# Tuning a helical minibinder against a Clostridium HEPN domain protein

The target, a HEPN domain-containing protein from an unclassified Clostridium: MAGSGNNTRNPQNANDNYPAAALRHFHDAEILRDADAYENALCHYAFSVECAQKALLYWKYQLRPSAHGIDKDWTQVSSLLNAWAAIDSGLASAMPIGIMPPKLYKDHPSRRYQRCFDVTEQEMADCQAFAQSMEQVIMNMLMDGLITI

The starting binder, 67 residues long: SERTLREVAIEVHRKVIAHEAALGSPSESIREAERLLEEAERAETDDEAFELLDRILAIVTRAKAER

The predicted pose of the binder on its target:
Amino acid sequence: MAGSGNNTRNPQNANDNYPAAALRHFHDAEILRDADAYENALCHYAFSVECAQKALLYWKYQLRPSAHGIDKDWTQVSSLLNAWAAIDSGLASAMPIGIMPPKLYKDHPSRRYQRCFDVTEQEMADCQAFAQSMEQVIMNMLMDGLITI
Amino acid sequence: SERTLREVAIEVHRKVIAHEAALGSPSESIREAERLLEEAERAETDDEAFELLDRILAIVTRAKAER
């Protein structure tokens, strides 16, 4: 019994798994998009990207960004990741190039409470492509042993 | 000792400026980016700081494309 000097263990922290959540939300978003449920597909693409970005920040800088204003934290996280990609050639080659589609962060996650919202075909395609690129970054890091689930 | 998102972002942007200076980006662009970084360090709010940091990245990205 004394060997359980793990009183620093926190079940809620043990349940947080940003890489796993990123992959799960992406998979669910793909299913929803294929079923033409664009509103919920968008919500899950946004959660997938958020989790992927948090996984990267935790891996590199041991950061856990505050969740009080997710859309505010999203733009600040994106700024940091873009700057990091400017000096890290491995990250630059894996990160999506270009501007993050606004619907992945604007109104996220509060839009999930809205009665409905429009997502055009072009917006869905742009959001899906960005989320797919971020999902691939997470998959590559898992296969390379840089992060774990 | 836990660093904030703003503190880390400032550190990373400082490294970006140094990296681009070492690669030979135009001196005027580097000096302007350095001035903006000093302003970001002194910014009263996080929103102001990140607005300045985004301007730094825009300057550096443009300078990199012109090299």

The site centers on a helical stretch of the target, where nonpolar Val77, Leu80, Ala83, Trp84, Ala86 and Ile87 lie among polar Gln76, Ser79 and Asn82. Beside it are Tyr61, a loop running from Leu63 to Gly69, and the charged Lys72 and Asp73. The binder faces this surface with helices 1 and 3.

All structures and binding effects here are computed, and however plausible, none has been measured. Each variant makes one replacement in the binder and is compared with the parent sequence, meaning the best design up to that point.

## 1. Asp54→Leu

Asp54, on binder helix 3, hydrogen-bonds to the target's Ser79. With leucine there, the variant is predicted to bind more weakly. Leu54 only grazes Ser79, and the binder's Phe50 loses contact with that serine too. A hydrocarbon side chain cannot pair with the hydroxyl, which probably explains the loss.

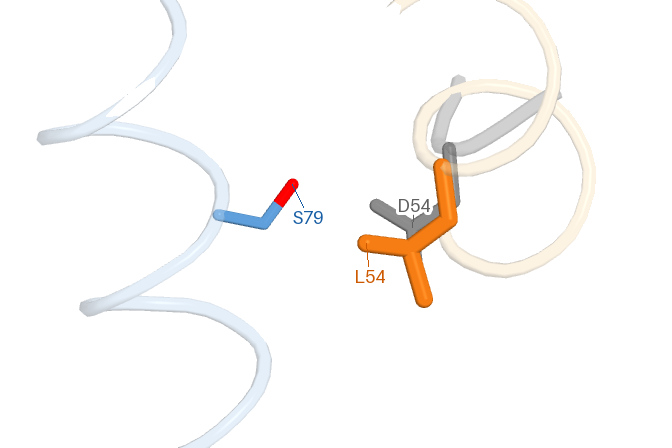
Asp54→Leu beside the target's Ser79, with the old side chain in gray, the new one in orange and target residues in blue. Each close-up shows one of several predicted models, with close polar atoms joined by dashes; a bond that most other predictions lack is treated as absent in the text.

## 2. Val12→Leu

Val12, midway along helix 1, nestles among the target's Tyr61, Leu80, Ala83 and Trp84. Predicted binding is far weaker with leucine. The complex cannot be modelled reliably, so there are no new contacts to read, but the extra carbon may overfill a tight space.

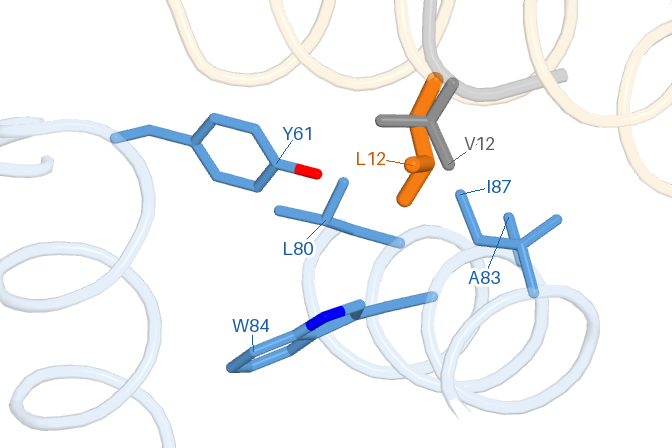
Val12→Leu among the target's Tyr61, Leu80, Ala83, Trp84 and Ile87.

## 3. Val16→Thr

One turn further along, Val16 lies against the target's Ala83, Ala86 and Ile87. The threonine variant is predicted to bind much more weakly, and its placement on the target is uncertain. Threonine is about the size of valine, so the likely cost is a hydroxyl on a nonpolar patch.

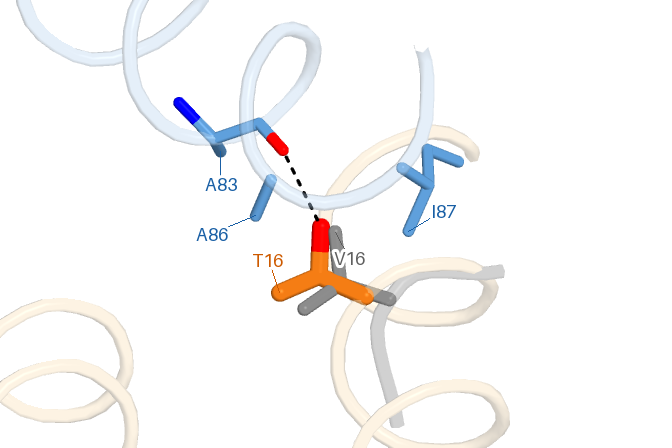
Val16→Thr near the target's Ala83, Ala86 and Ile87.

## 4. Leu5→Asp

Leu5, at the start of helix 1, touches the target's Gln76 and Val77. Aspartate gives far weaker predicted binding, with no dependable binding geometry. Exchanging a greasy side chain for a short, charged one presumably gives up nonpolar contact and makes the position costly to bury.

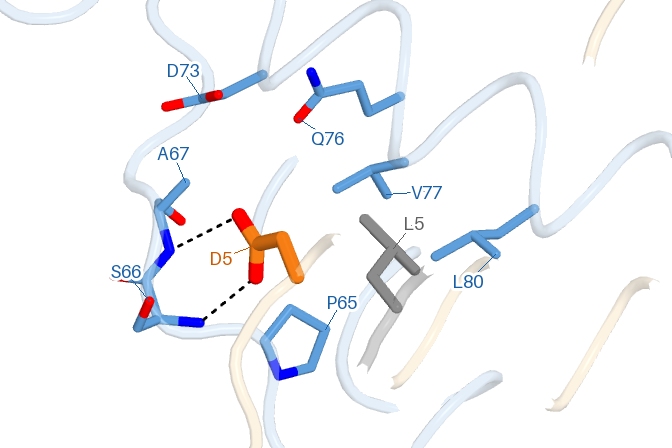
Leu5→Asp near the target's Asp73, Gln76, Val77 and Leu80.

## 5. Val12→Met

Methionine now takes the place of Val12 amid the target's Tyr61, Leu80, Ala83 and Trp84. This variant is predicted to bind more weakly. Met12 keeps those neighbors and also reaches the target's Ile87, so wider contact is not enough. Its flexibility may let it squeeze into a space better suited to something shorter.

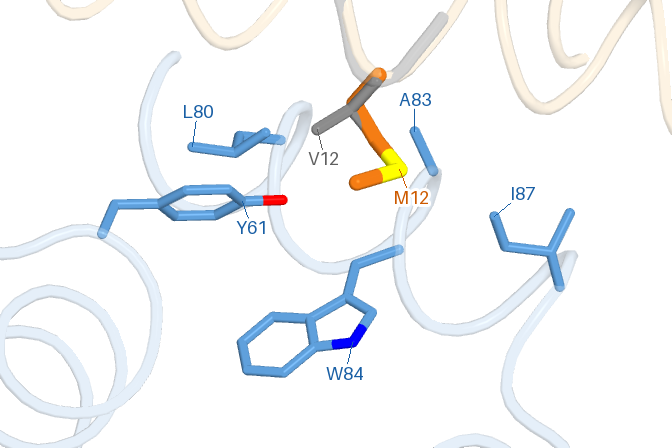
Val12→Met with the target's Tyr61, Leu80, Ala83, Trp84 and Ile87.

## 6. Val12→Ile

Isoleucine keeps the branching of Val12 and adds one carbon facing the same target residues, Tyr61, Leu80, Ala83 and Trp84. The prediction is much weaker binding, and the binder has no well-defined position. Along with leucine and methionine, this suggests that room is the limit.

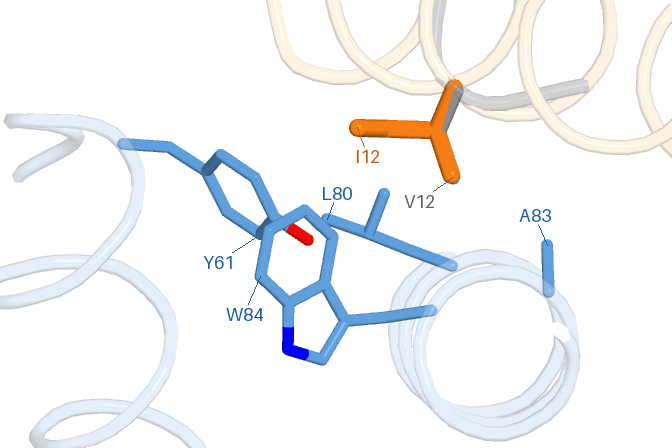
Val12→Ile facing the target's Tyr61, Leu80, Ala83 and Trp84.

## 7. Lys15→Glu

Lys15, on helix 1, only brushes the target's Ile87. With the charge reversed, the variant is predicted to bind more tightly and becomes the parent sequence.

Glu15 rests against Ile87, and the binder's Leu5 picks up the target's Leu80. The binder's Asp47 trades its salt bridge to the target's Lys72 for a hydrogen bond to Gln76. A small shift in seating may be responsible, though the contacts do not explain why a negative charge helps.

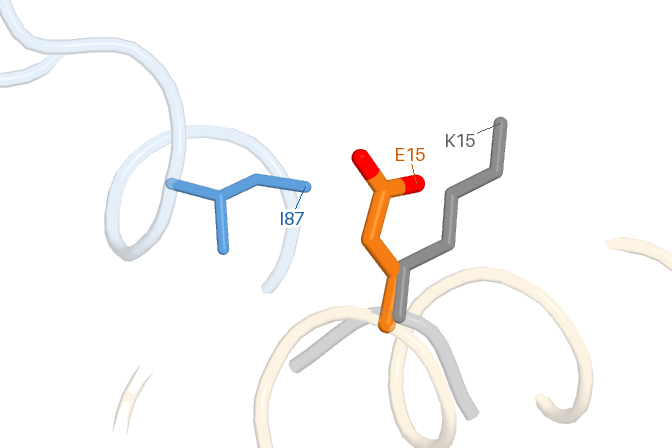
Lys15→Glu beside the target's Ile87.

## 8. Val12→Thr

Threonine swaps a methyl of Val12 for a hydroxyl, next to the target's Tyr61, Leu80, Ala83 and Trp84. Tighter binding is predicted, and Thr12 joins Glu15 in the parent sequence.

Thr12 hydrogen-bonds to Tyr61 and stays against Leu80 and Ala83, though no longer Trp84. The binder's Leu5 gains contact with the target's Val77, while Glu15 comes away from Ile87. Threonine probably succeeds by adding a polar partner for the tyrosine without adding bulk.

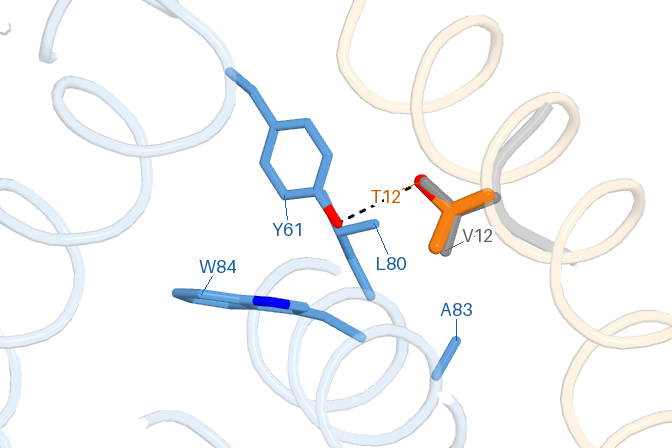
Val12→Thr among the target's Tyr61, Leu80, Ala83 and Trp84.

## 9. Val8→Ile

Val8, on helix 1, meets the target's Tyr61, Leu63 and Leu80. Isoleucine here is predicted to bind more weakly. It has the same neighbors, but the binder's Arg3 loses a hydrogen bond to the Tyr61 backbone. The added carbon may nudge the binder's N-terminus, although the contacts leave the cause unclear.

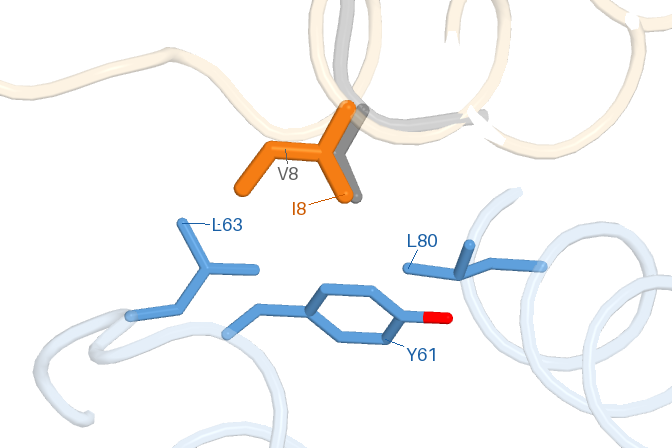
Val8→Ile against the target's Tyr61, Leu63 and Leu80.

## 10. Val8→Trp

A much larger residue replaces Val8 against the target's Tyr61, Leu63 and Leu80. Predicted binding is about the same, so valine stays.

Trp8 touches Tyr61 and Leu63 but not Leu80, and the binder's Thr12 regains the target's Trp84. The Arg3 hydrogen bond is lost again, as is contact between the binder's Glu2 and the target's Arg64. The broad ring may offset these losses in a way isoleucine cannot, so size alone does not govern this position.

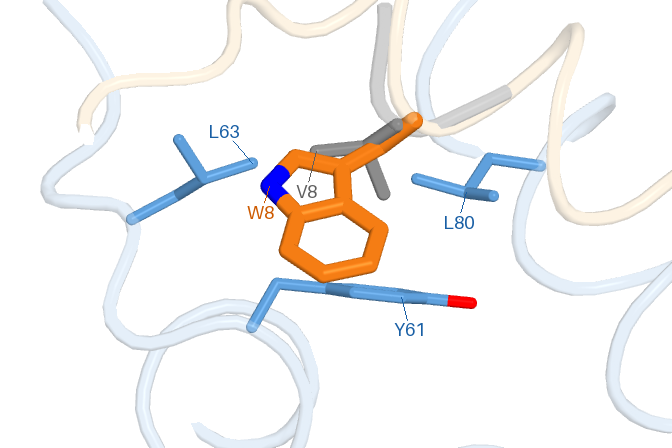
Val8→Trp near the target's Tyr61, Leu63 and Leu80.

## 11. Ala9→Phe

Ala9, on helix 1, sits against the target's Leu80. The phenylalanine variant is predicted to bind far more weakly, and no trustworthy arrangement emerges. Alanine often marks a close approach between helices, and a ring here would plausibly wedge them apart.

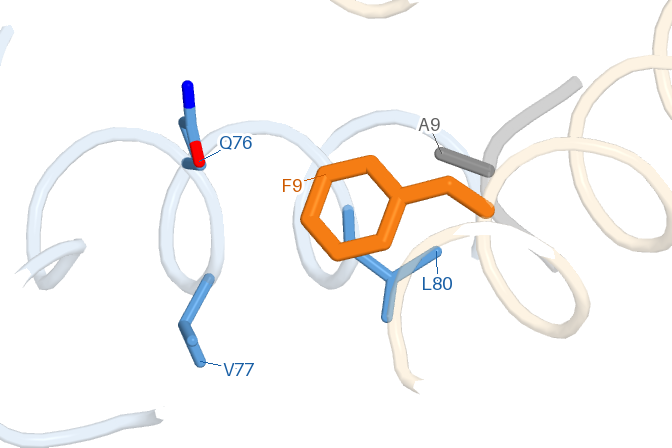
Ala9→Phe near the target's Gln76, Val77 and Leu80.

## 12. His19→Phe

His19, late in helix 1, leans on the target's Ile87. Phenylalanine leaves predicted binding essentially unchanged, and histidine is kept. Phe19 makes the same contact, suggesting that either flat ring can cover the isoleucine.

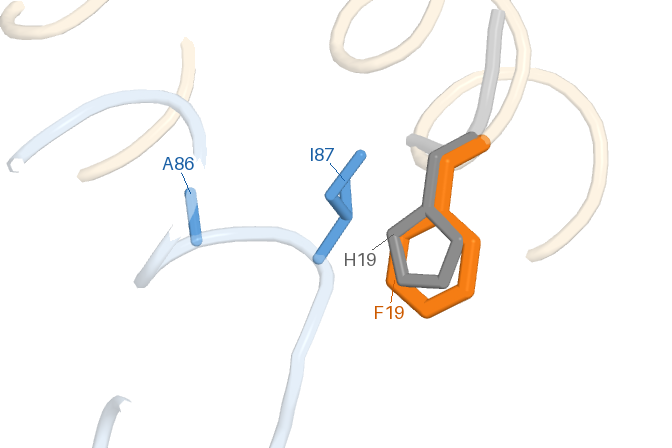
His19→Phe beside the target's Ala86 and Ile87.

## 13. Val16→Arg

Arginine replaces Val16 over the target's Ala83, Ala86 and Ile87. Much weaker binding is predicted.

Arg16 touches the alanines but misses Ile87. Although the binder's Thr12 gains the target's Trp84, its Glu2, Leu5 and Leu57 lose the target's Arg64, Val77 and Ala83, respectively. A long, charged side chain on this nonpolar patch seems to unsettle the whole interface.

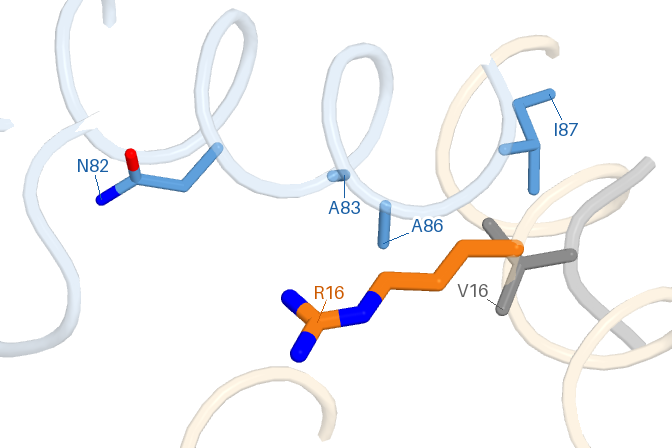
Val16→Arg near the target's Asn82, Ala83, Ala86 and Ile87.

## 14. Asp46→Ser

Asp46, at the start of helix 3, scarcely reaches the target's Gln76. With serine, predicted binding hardly moves, and the parent sequence stands.

Ser46 is just as marginal a contact. Elsewhere, the binder's Lys64 gains a hydrogen bond to the backbone of the target's Ala86, and Glu2 loses the target's Arg64. Both aspartate and serine appear too short to do much here.

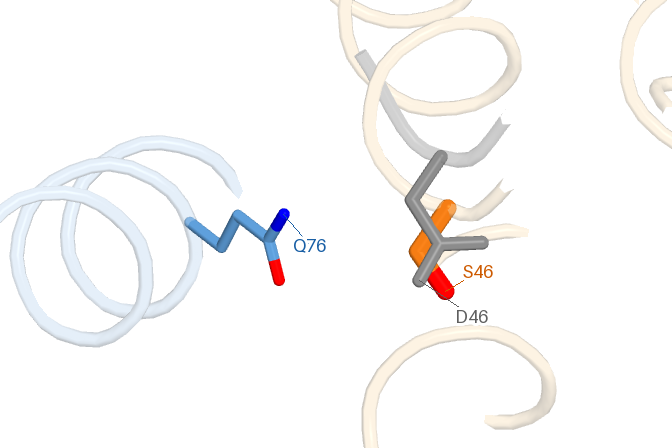
Asp46→Ser near the target's Gln76.

## 15. Thr12→Phe

Thr12 hydrogen-bonds to the target's Tyr61 and touches Leu80 and Ala83. Phenylalanine is predicted to bind far more weakly, leaving the binder's position unresolved. It removes the hydroxyl and, like every larger residue tried here, probably crowds the pocket.

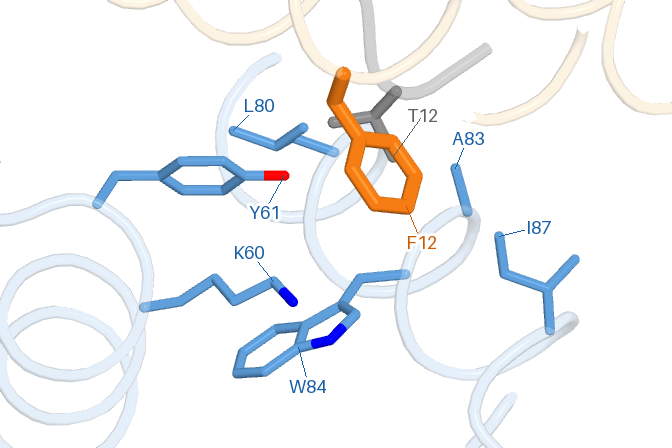
Thr12→Phe among the target's Tyr61, Leu80, Ala83 and Trp84.

## 16. Asp46→Gln

Glutamine lengthens and neutralizes Asp46, which makes only glancing contact with the target's Gln76. The variant is predicted to bind more tightly, so Gln46 is carried forward with Thr12 and Glu15.

Gln46 lies against the target's Gly69 and Gln76, hydrogen-bonding to both, in the glycine's case through the backbone. The binder's N-terminus also settles onto the target's loop: Glu2 meets Ala67, and Leu5 touches Gly69 and forms a backbone-to-backbone hydrogen bond with His68. Leu5 gives up Gln76, and Ala9 gives up the target's Leu80. Since serine removes the charge to no effect, the amide's reach is the likelier explanation.

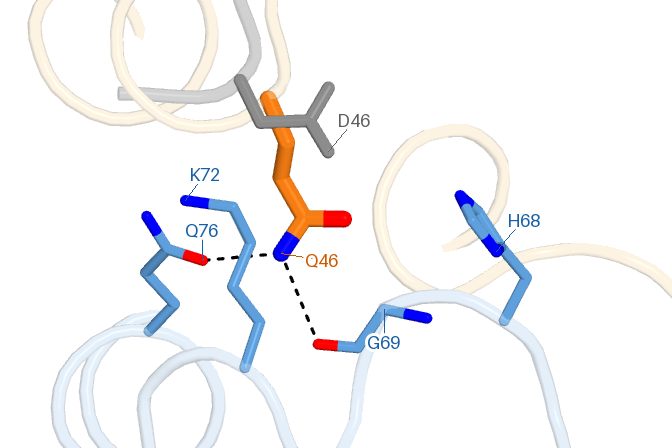
Asp46→Gln with the target's His68, Gly69, Lys72 and Gln76.

## 17. Leu5→Lys

Leu5 now contacts the target's Gly69, Ile70 and Val77, besides its backbone bond to His68. Lysine gives weaker predicted binding.

Lys5 forms a salt bridge with the target's Asp73 and a hydrogen bond to Gln76, but abandons the leucine's contacts. The binder's Glu2 and Arg3 lose their backbone partners, the target's Arg64 and Tyr61, and Glu2 also leaves Ala67. The new polar pairs apparently cannot make up for a nonpolar anchor.

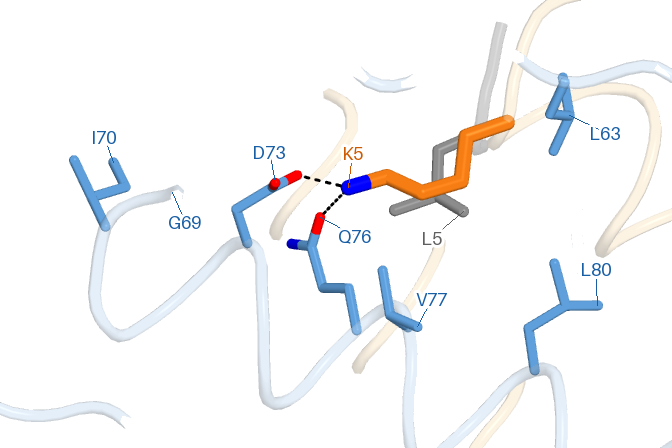
Leu5→Lys near the target's Gly69, Ile70, Asp73, Gln76 and Val77.

## 18. Val16→Thr

This replacement returns in the current parent sequence, where Val16 touches the target's Ala83 and Ile87. It is predicted to bind more weakly, though by less than before.

Thr16 keeps Ile87 and hydrogen-bonds to the Ala83 backbone, but the binder's Glu2 loses the target's Arg64 and Ala67, and Gln46 no longer rests against Gly69. Contacts gained since variant 3 may cushion the change, yet this patch still seems to prefer a methyl to a hydroxyl.

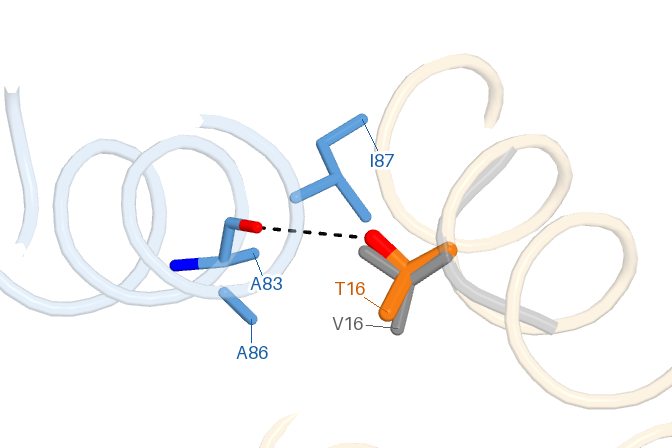
Val16→Thr beside the target's Ala83, Ala86 and Ile87.

## 19. Lys64→Asp

Lys64, near the end of helix 3, hydrogen-bonds to the backbone of the target's Ala86. With aspartate, predicted binding is much the same, and lysine remains. Asp64 has no lasting target contact, and the binder's Gln46 eases off the target's Gly69. The lysine's peripheral bond is probably worth little.

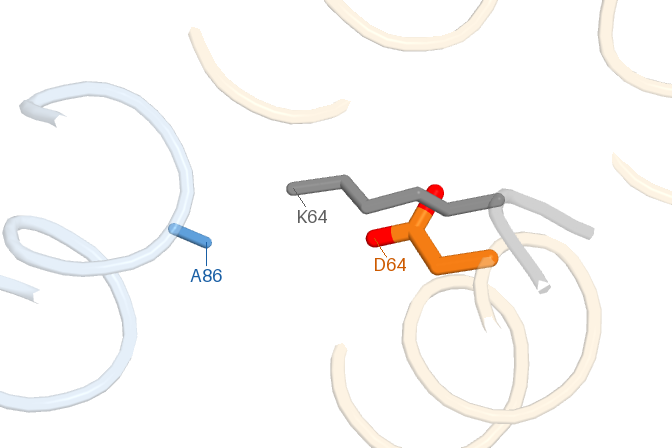
Lys64→Asp near the target's Ala86.

## What this target wants from a binder

The best design is variant 16, carrying Val12→Thr/Lys15→Glu/Asp46→Gln: SERTLREVAIETHREVIAHEAALGSPSESIREAERLLEEAERAETQDEAFELLDRILAIVTRAKAER

It is predicted to bind far more tightly than the starting binder, and its interface is modelled with confidence.

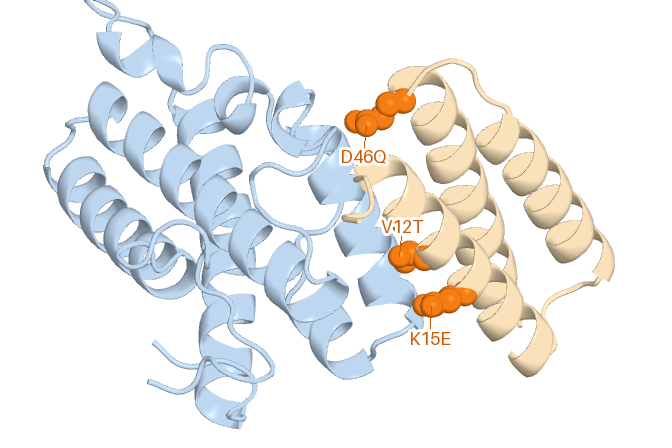
The final complex, with the target in pale blue, the binder in pale orange and side chains that differ from the start as orange spheres.

The predictions favor a close-fitting helix 1. Position 5 wants a nonpolar anchor such as leucine against the target's Ile70 and Val77. Position 9 does best small, position 12 with threonine bonded to the target's Tyr61, and position 16 with valine over Ala83 and Ile87. Valine or tryptophan serves at 8, and histidine or phenylalanine at 19. Glutamate is favored over lysine at 15, for unclear reasons.

On helix 3, the predictions favor polar partners for polar target groups: glutamine at 46, long enough to reach Gly69 and Gln76, and aspartate at 54 for Ser79. The binder's Asp47, Phe50 and Leu57 also sit in the interface but are untested, while Lys64 looks dispensable.

The changes to avoid, going by these predictions, are extra bulk at 9 or 12, charge at 5, polar or charged side chains at 16, isoleucine at 8 and leucine at 54. A new hydrogen bond or salt bridge appears to pay only when the surrounding fit survives it.